Engineer: The target is a GTPase from Oxalicibacterium faecigallinarum, possibly just one domain of it, and the binder is a nanobody.

Target sequence: MIPTTLVTGSSSFHRDTAILSQLDPALHTAIILEGLSDGRDVFPSPDVSRIQLHRIAAGCMCCTGNLVMRVTLNRLLRSKPDRLFISVANDLHLAQLRDVLMAPPYDQYLNLTDDLRLP

Starting design: QVQLVESGGGLVQAGGSLRLSCAASGSISGISLMGWYRQAPGKQRDFLAVINRYGLKLYADSVKGRFTISRDNAKNTAYLQMNSLKVEDTAVYYCAAAIITGSYHEYWGQGTQVTVSS

Co-folded model of the target and the binder:
Amino acid sequence: MIPTTLVTGSSSFHRDTAILSQLDPALHTAIILEGLSDGRDVFPSPDVSRIQLHRIAAGCMCCTGNLVMRVTLNRLLRSKPDRLFISVANDLHLAQLRDVLMAPPYDQYLNLTDDLRLP
Amino acid sequence: QVQLVESGGGLVQAGGSLRLSCAASGSISGISLMGWYRQAPGKQRDFLAVINRYGLKLYADSVKGRFTISRDNAKNTAYLQMNSLKVEDTAVYYCAAAIITGSYHEYWGQGTQVTVSS
């Protein structure tokens, strides 16, 4: 089962930094980022690390039956990552997101860890 | 509590090099990330480089190839080697450290001035 950590609060830059603090270059890590890039590239290119990065538009993690999130999860699970981080721009729908991650089929693949909650 | 002390700043001619040091003290066992930022007069504080406890390094595009971050875990010290310095690198350089133990906590040094003359 893939350890999966939700990262919430603060700014996108601080959430990205918190994820970076946890990255082990020996592991294949998938990262889902909610929201538009602010023009700063914080994560290394695939050539220098085992990072698989996915961006989802703000609010799309929980909209329309979570379709965009489910498609993204299905794609990243095919690569069989060792670790998953999900950066959540807005925690208004955090409970819905947890329900998706803890329900079939994802409950067979994902093990939710304690959140990284940024002030 | 973590205290961060920067050193190694100063005046250098364009094209020259400097090495900045950031010594960490206090409750340092929880530090998972150390990084360098800079702030020029009238500008926002900019990210430069970060290193995590596993040795993963990231750089801002503006300094890739010129700056190198490293960490000496025995001395609890991070370094920023700055080569091919330009006048636009003139700024106050800040060290930062992050502790992540279920919550994010960050600590900042006092800053060290780097001035690059033409």
């Amino acid at each position: 089962m893939i350890p999966t950590t939700l990262v919430t609060g603060s700014s996108s830059f601080h959430r990205d930094t918190a994820i970076l603090s946890q990255l082990d270059p020996a592991l294949h890590t998938a990262i889902i980022l909610e929201g538009l890039s602010d023009g700063r590239d914080v994560f290394p290119s695939p050539d220098v690390s085992r990072i698989q990065l996915h961006r989802i538009a703000a609010g799309c993690m929980c909209c329309t039956g979570n379709l965009v999130m489910r498609v993204t999860l299905n794609r990243l699970l095919r690569s069989k990552p060792d670790r998953l981080f999900i950066s959540v721009a807005n925690d208004l729908h955090l409970a819905q997101l947890r329900d998706v991650l803890m329900a079939p089929p994802y409950d067979q693949y994902l093990n939710l860890t304690d959140d990284l909650r940024l002030p | 509590q973590v205290q961060l002390v920067e050193s190694g700043g100063g005046l250098v001619q364009a094209g020259g090099s400097l090495r900045l040091s950031c010594a960490a003290s206090g409750s340092i066992s929880g530090i998972s990330l150390m990084g360098w930022y800079r702030q020029a007069p009238g500008k926002q504080r900019d990210f430069l480089a970060v290193i995590n406890r596993y040795g993963l390094k990231l750089y801002a595009d503006s300094v890739k190839g010129r700056f190198t971050i490293s960490r000496d875990n025995a001395k609890n010290t991070a370094y920023l080697q700055m080569n091919s310095l330009k006048v636009e690198d003139t700024a106050v350089y800040y060290c930062a450290a992050a502790i992540i133990t279920g919550s994010y906590h960050e600590y900042w040094g006092q800053g060290t001035q780097v001035t690059v003359s033409s």

How does the nanobody sit?

Analyst: It lies against a target helix and the loop that follows. All structures here, and all verdicts on whether binding rises, falls or holds, are computed rather than measured. Numbering is sequential along each chain, not by an antibody scheme.

In the binder's CDR1, Leu33 rests on target Thr17, Leu20 and Ser21. In CDR2, Asn52 hydrogen-bonds to the target backbone, Tyr54 and Leu56 meet the loop, and Leu58 touches target Leu20, Val42, Phe43 and Pro44. In CDR3, Ile100 meets target Ala18 and Tyr104 meets target Leu118.

Engineer: Mutations are in the binder, and each trial is compared with the parent sequence, the best design so far. Take Asn52Gly. The asparagine hydrogen-bonds to the backbone of target Leu20 and Leu23 and touches Ser21.

Analyst: It is a large predicted loss, with no reliable binding pose. Glycine has no side chain to make those bonds, which probably anchor CDR2 at the end of the helix.

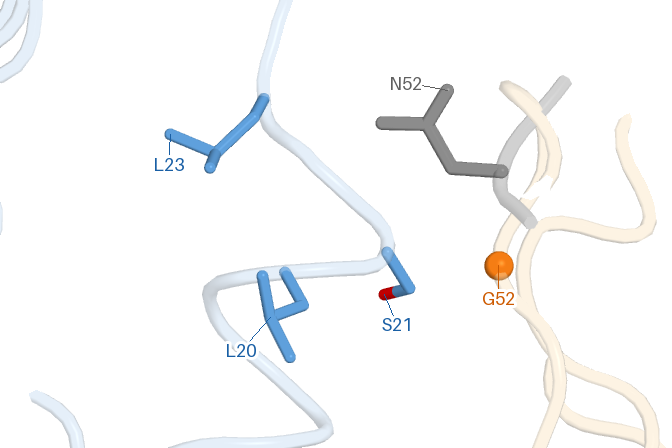
Asn52Gly near target Leu20, Ser21 and Leu23, with the old side chain gray, the new residue orange and the target blue. Only one of the repeated predictions is pictured each time, with dashes for its possible hydrogen bonds; the description keeps to bonds found in a majority of the models.

Engineer: What about Asn52Gln, at the same backbone-binding position?

Analyst: That is predicted to diminish binding sharply, and the pose is uncertain. Glutamine keeps the amide but is one carbon longer, suggesting that reach matters as well as chemistry.

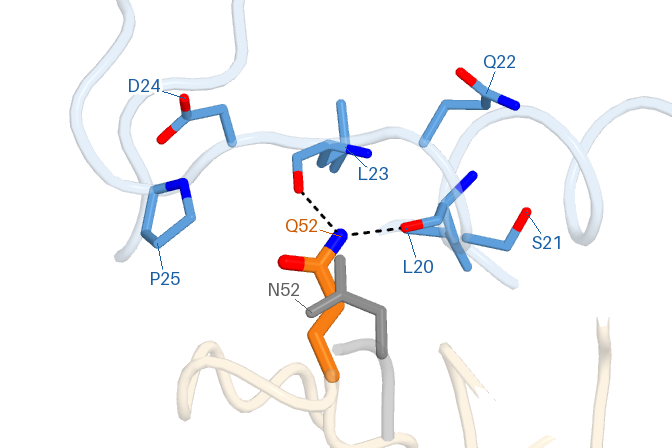
Asn52Gln beside target residues Leu20 through Pro25.

Engineer: And Asn52Leu/Tyr104Trp? This replaces the asparagine along with the tyrosine on target Leu118.

Analyst: The predicted effect is strongly negative, with no dependable pose. Leucine is about asparagine's size, but its side chain cannot hydrogen-bond. That could explain the result, so tryptophan cannot be judged separately.

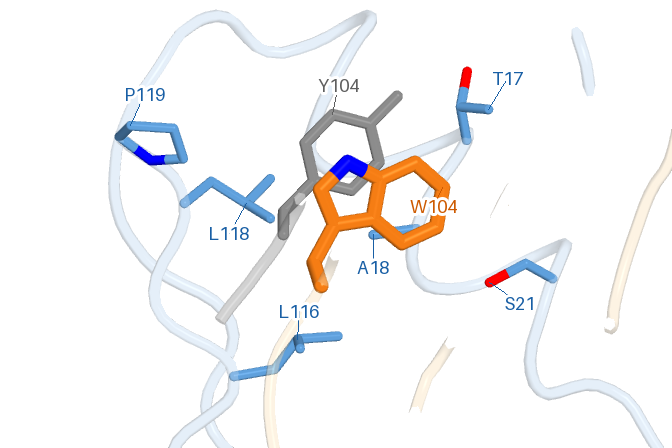
Tyr104Trp with target Thr17, Ala18, Leu116 and Leu118.

Engineer: Consider Leu33Asp/Ser103Tyr. Leu33 covers target Thr17, Leu20 and Ser21, while Ser103 in CDR3 has no lasting contact.

Analyst: The pair gives a predicted loss and an unsettled pose. Burying a charge where leucine sat may be costly, though the new tyrosine could also contribute.

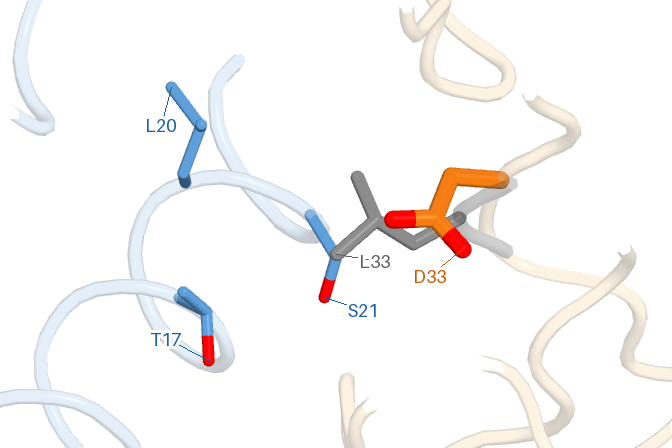
Leu33Asp facing target Thr17, Leu20 and Ser21.

Engineer: How does Leu33Tyr alone fare on that stretch of helix?

Analyst: Predicted binding is about unchanged. Tyrosine keeps target Thr17 and Ser21 but gives up Leu20, while binder Tyr104 picks up target Ala18. There seems to be room for a ring, without any advantage, so the parent keeps leucine.

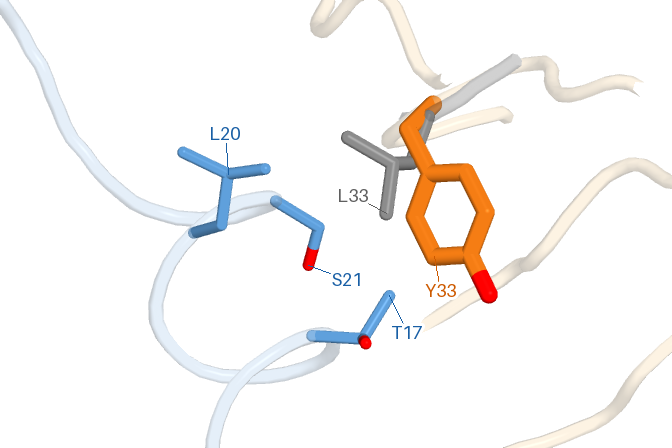
Leu33Tyr alongside target Thr17, Leu20 and Ser21.

Engineer: Asn52Gly/Tyr54Arg replaces the backbone-binding asparagine and the tyrosine lying on target Leu23, Asp24 and Pro25. What happens?

Analyst: A large predicted loss follows, and no pose is trustworthy. Arginine could in principle pair with target Asp24, but it does not rescue a design carrying Gly52.

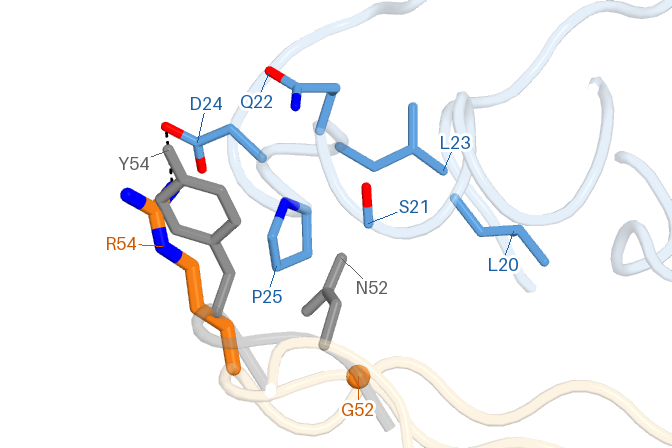
Asn52Gly/Tyr54Arg near target residues Leu20 through Pro25.

Engineer: What does Tyr54Val do by itself to that contact with the target loop?

Analyst: It is predicted to diminish binding, leaving the placement in doubt. Aromatic rings often stack well on proline, and valine is probably too small to cover Pro25 and its neighbors.

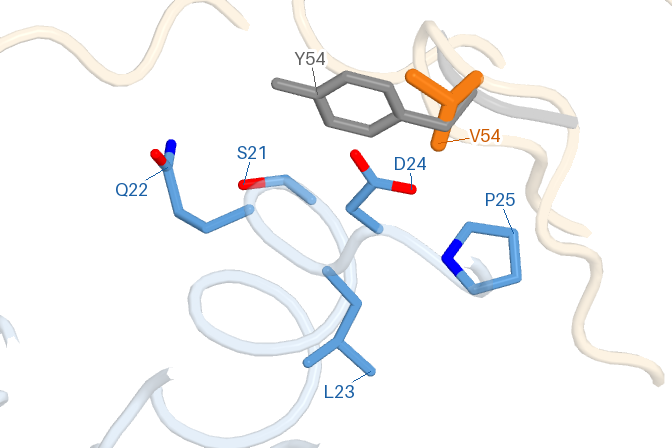
Tyr54Val with target Leu23, Asp24 and Pro25.

Engineer: How about Arg53Ser? This CDR2 arginine only grazes target Ser21.

Analyst: The predicted effect is neutral. Serine makes no persistent contact, so the position appears to contribute little despite its important neighbors. Arg53 stays.

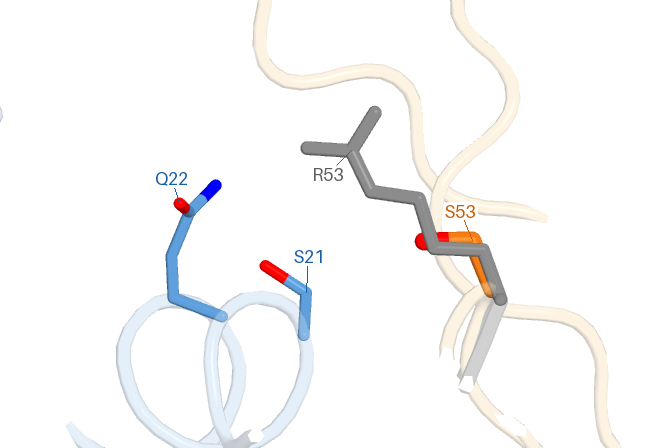
Arg53Ser near target Ser21 and Gln22.

Engineer: Lys57Thr changes a CDR2 residue with no stable target contact. What is the result?

Analyst: It is a predicted gain, and Thr57 enters the parent sequence. Threonine makes no steady contact either, and binder Leu58 loses target Pro44, so the contacts do not explain it. Threonine's preference for extended backbone might steady this part of the binder.

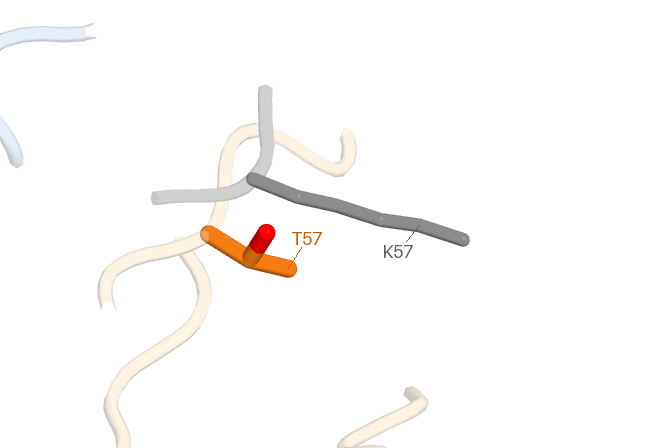
Lys57Thr, with no target residue close enough to be drawn.

Engineer: What of Leu33Phe/Tyr54His? In this parent, Leu33 touches target Ser21, and Tyr54 still lies on Leu23, Asp24 and Pro25.

Analyst: The predicted effect is strongly negative, without a credible pose. Since position 33 tolerated tyrosine and position 54 suffered with valine, the smaller, more polar histidine is the likelier cause, but neither mutation is isolated.

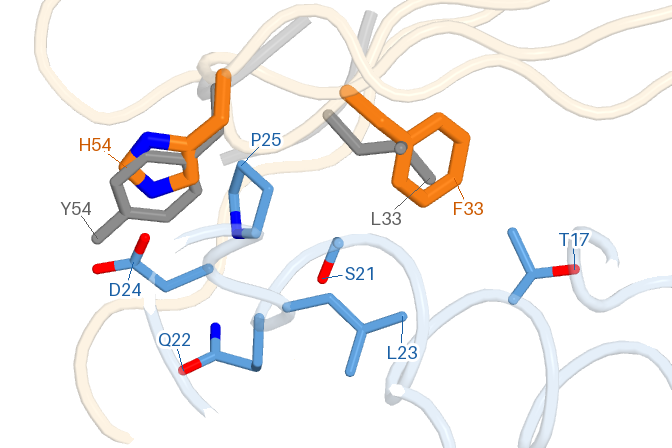
Leu33Phe/Tyr54His with target Thr17, Ser21, Leu23, Asp24 and Pro25.

Engineer: Take Ser32Met/Ile100Leu. Ser32 in CDR1 brushes target Ser21 and Gln22, and Ile100 now rests on target Leu116.

Analyst: Together they are predicted to diminish binding. Met32 packs against target Ser21, and Leu100 keeps Leu116 while adding Gln22. The contacts offer no clear explanation, though nonpolar groups may gain little against polar serine and glutamine.

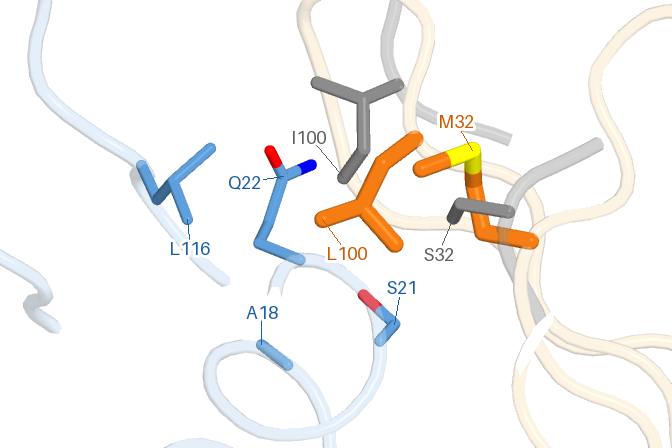
Ser32Met/Ile100Leu with target Ala18, Ser21, Gln22 and Leu116.

Engineer: And Val50Tyr/Leu58Met, both in CDR2? Val50 only just reaches target Leu20, while Leu58 sits on Leu20 and Val42.

Analyst: This pair is predicted to boost binding, and both join the parent sequence. Tyr50 reaches target Phe13 and Thr17, and Met58 touches those residues along with Arg40 and Val42. Binder Leu33 and Asn52 gain packing with target Leu20, though Asn52 leaves Ser21, and binder Lys64 meets target Asp41. A large ring and a flexible chain plausibly fill space along the helix, but the credit cannot be divided.

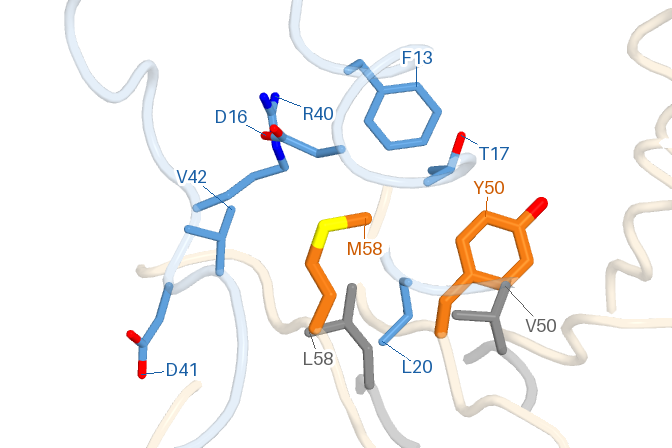
Val50Tyr/Leu58Met with target Phe13, Thr17, Leu20, Arg40 and Val42.

Engineer: How does Leu33Met/Tyr50Gln compare? Leu33 covers target Thr17, Leu20 and Ser21, and Tyr50 covers Phe13 and Thr17.

Analyst: It brings a predicted loss. Met33 retains only target Ser21, while Gln50 hydrogen-bonds to the backbone of Thr17 but leaves Phe13. Other contacts shift too, with binder Leu56 losing target Pro25. The new bond apparently cannot repay the packing lost across both positions.

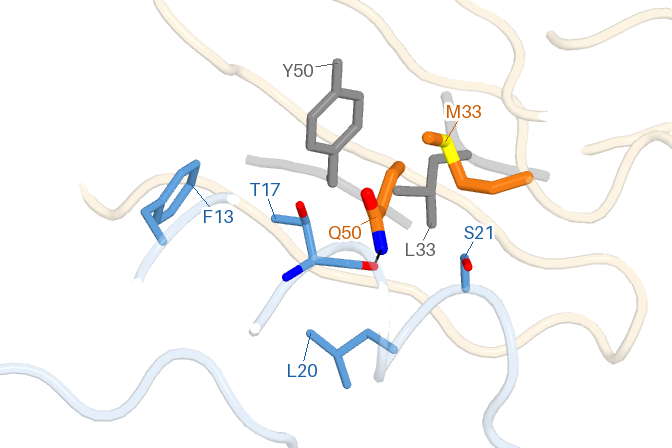
Leu33Met/Tyr50Gln with target Phe13, Thr17, Leu20 and Ser21.

Engineer: What about Met58Phe, where methionine touches target Phe13, Thr17, Arg40 and Val42?

Analyst: That is predicted to diminish binding greatly. Phenylalanine sits instead on target Leu20, Asp41 and Val42. Binder Phe47 loses target Phe13, and binder Ser32 and Leu33 lose Ser21 and Leu20 respectively. Leucine and methionine both fit here, so a rigid ring may push the surrounding interface out of place.

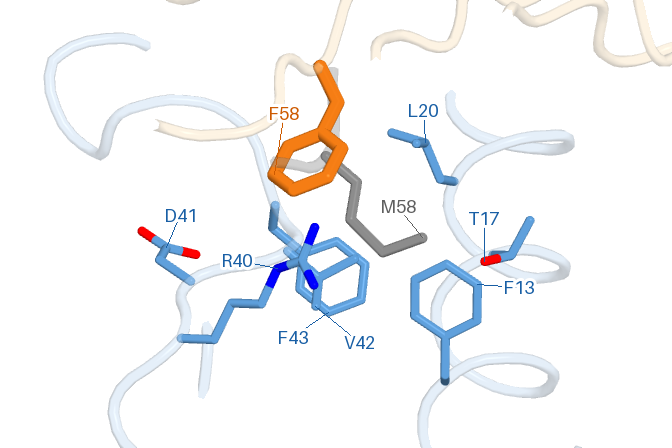
Met58Phe with target Phe13, Thr17, Leu20, Asp41 and Val42.

Engineer: Consider Leu33Val/Tyr104Ser. Leu33 lies on target Thr17, Leu20 and Ser21, and Tyr104 now touches His14 and Leu118.

Analyst: The result is a large predicted loss, with no convincing pose. Both side chains shrink and may fall short of the target, though either could be mainly responsible.

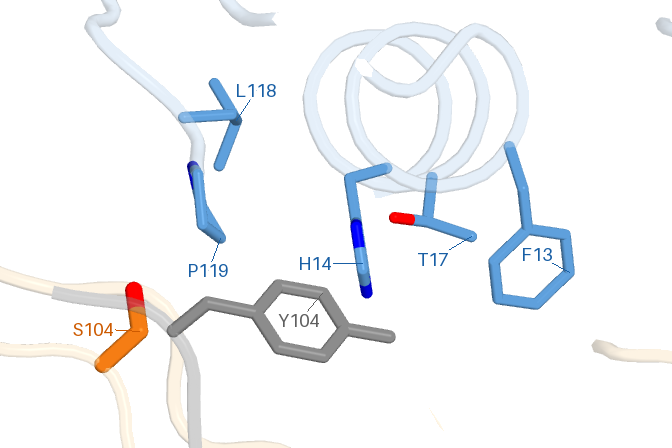
Tyr104Ser, overlaid on the parent's pose, near target His14, Thr17 and Leu118.

Engineer: What does Tyr104Arg do in place of that ring on target His14 and Leu118?

Analyst: The predicted effect is positive, and Arg104 is carried forward. It keeps target His14, gives up Leu118 and hydrogen-bonds to Thr17. Binder Met58 and Lys64 lose target Phe13 and Asp41 respectively. Arginine's long chain and polar tip probably suit this polar patch well enough to outweigh that.

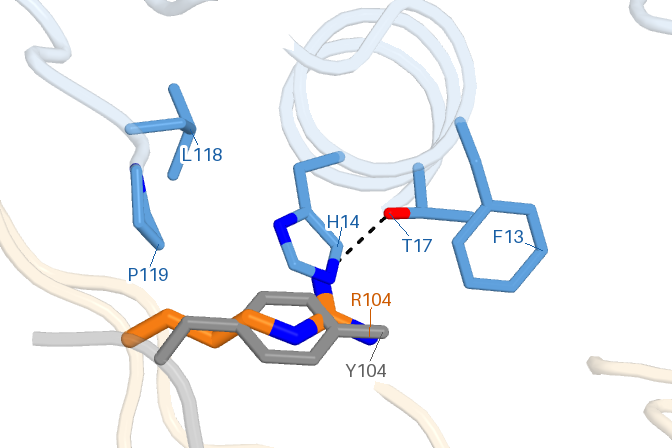
Tyr104Arg with target Phe13, His14, Thr17 and Leu118.

Engineer: And Ile100Val, with the isoleucine currently on target Ala18?

Analyst: Predicted binding holds about level. Valine keeps target Ala18, adds Ser21 and makes a backbone hydrogen bond to Gln22. These additions may simply offset its smaller size, and the parent keeps Ile100.

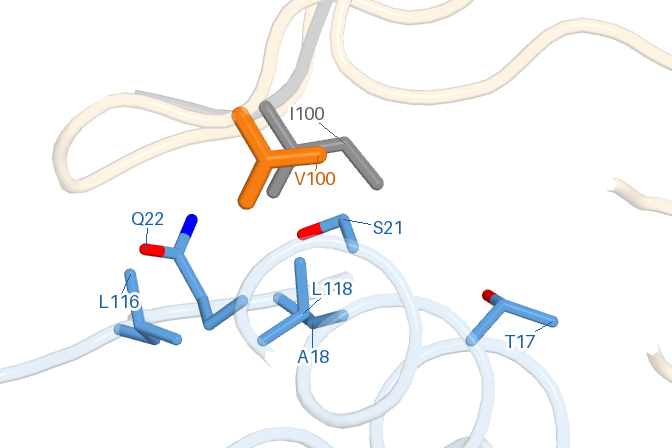
Ile100Val with target Ala18, Ser21 and Gln22.

Engineer: Which design is best overall?

Analyst: It is the one carrying Val50Tyr/Lys57Thr/Leu58Met/Tyr104Arg, a large predicted gain over the start, with a confidently modelled interface.

Final design: QVQLVESGGGLVQAGGSLRLSCAASGSISGISLMGWYRQAPGKQRDFLAYINRYGLTMYADSVKGRFTISRDNAKNTAYLQMNSLKVEDTAVYYCAAAIITGSRHEYWGQGTQVTVSS

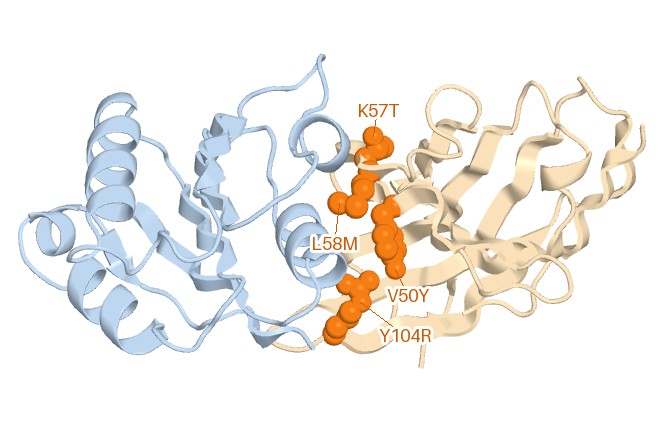
The whole final complex, with the target pale blue, the binder pale orange and side chains that differ from the start as orange spheres.

Engineer: So what does this target want from a binder?

Analyst: The predictions favor close coverage of the target helix from Phe13 to Ser21, anchored at its end. The anchor is binder Asn52, whose short amide bonds to the backbone of target Leu20 and Leu23. Next to it, they favor a broad ring, Tyr54, across target Leu23, Asp24 and Pro25, with Leu56 alongside.

Along the helix, they favor binder Tyr50 and framework Phe47 against target Phe13, flexible Met58 against Asp16, Thr17, Leu20 and Val42, and Arg104 against His14 and Thr17. The evidence for Tyr50 and Met58 is mainly as a pair. Leucine or tyrosine serves at binder position 33, and isoleucine or valine at 100. Thr57 is favored without touching the target.

They argue against replacing Asn52, shrinking Tyr54 or putting phenylalanine at 58. Less certainly, since those mutations came in pairs, they disfavor aspartate or valine at 33, glutamine at 50 and serine at 104.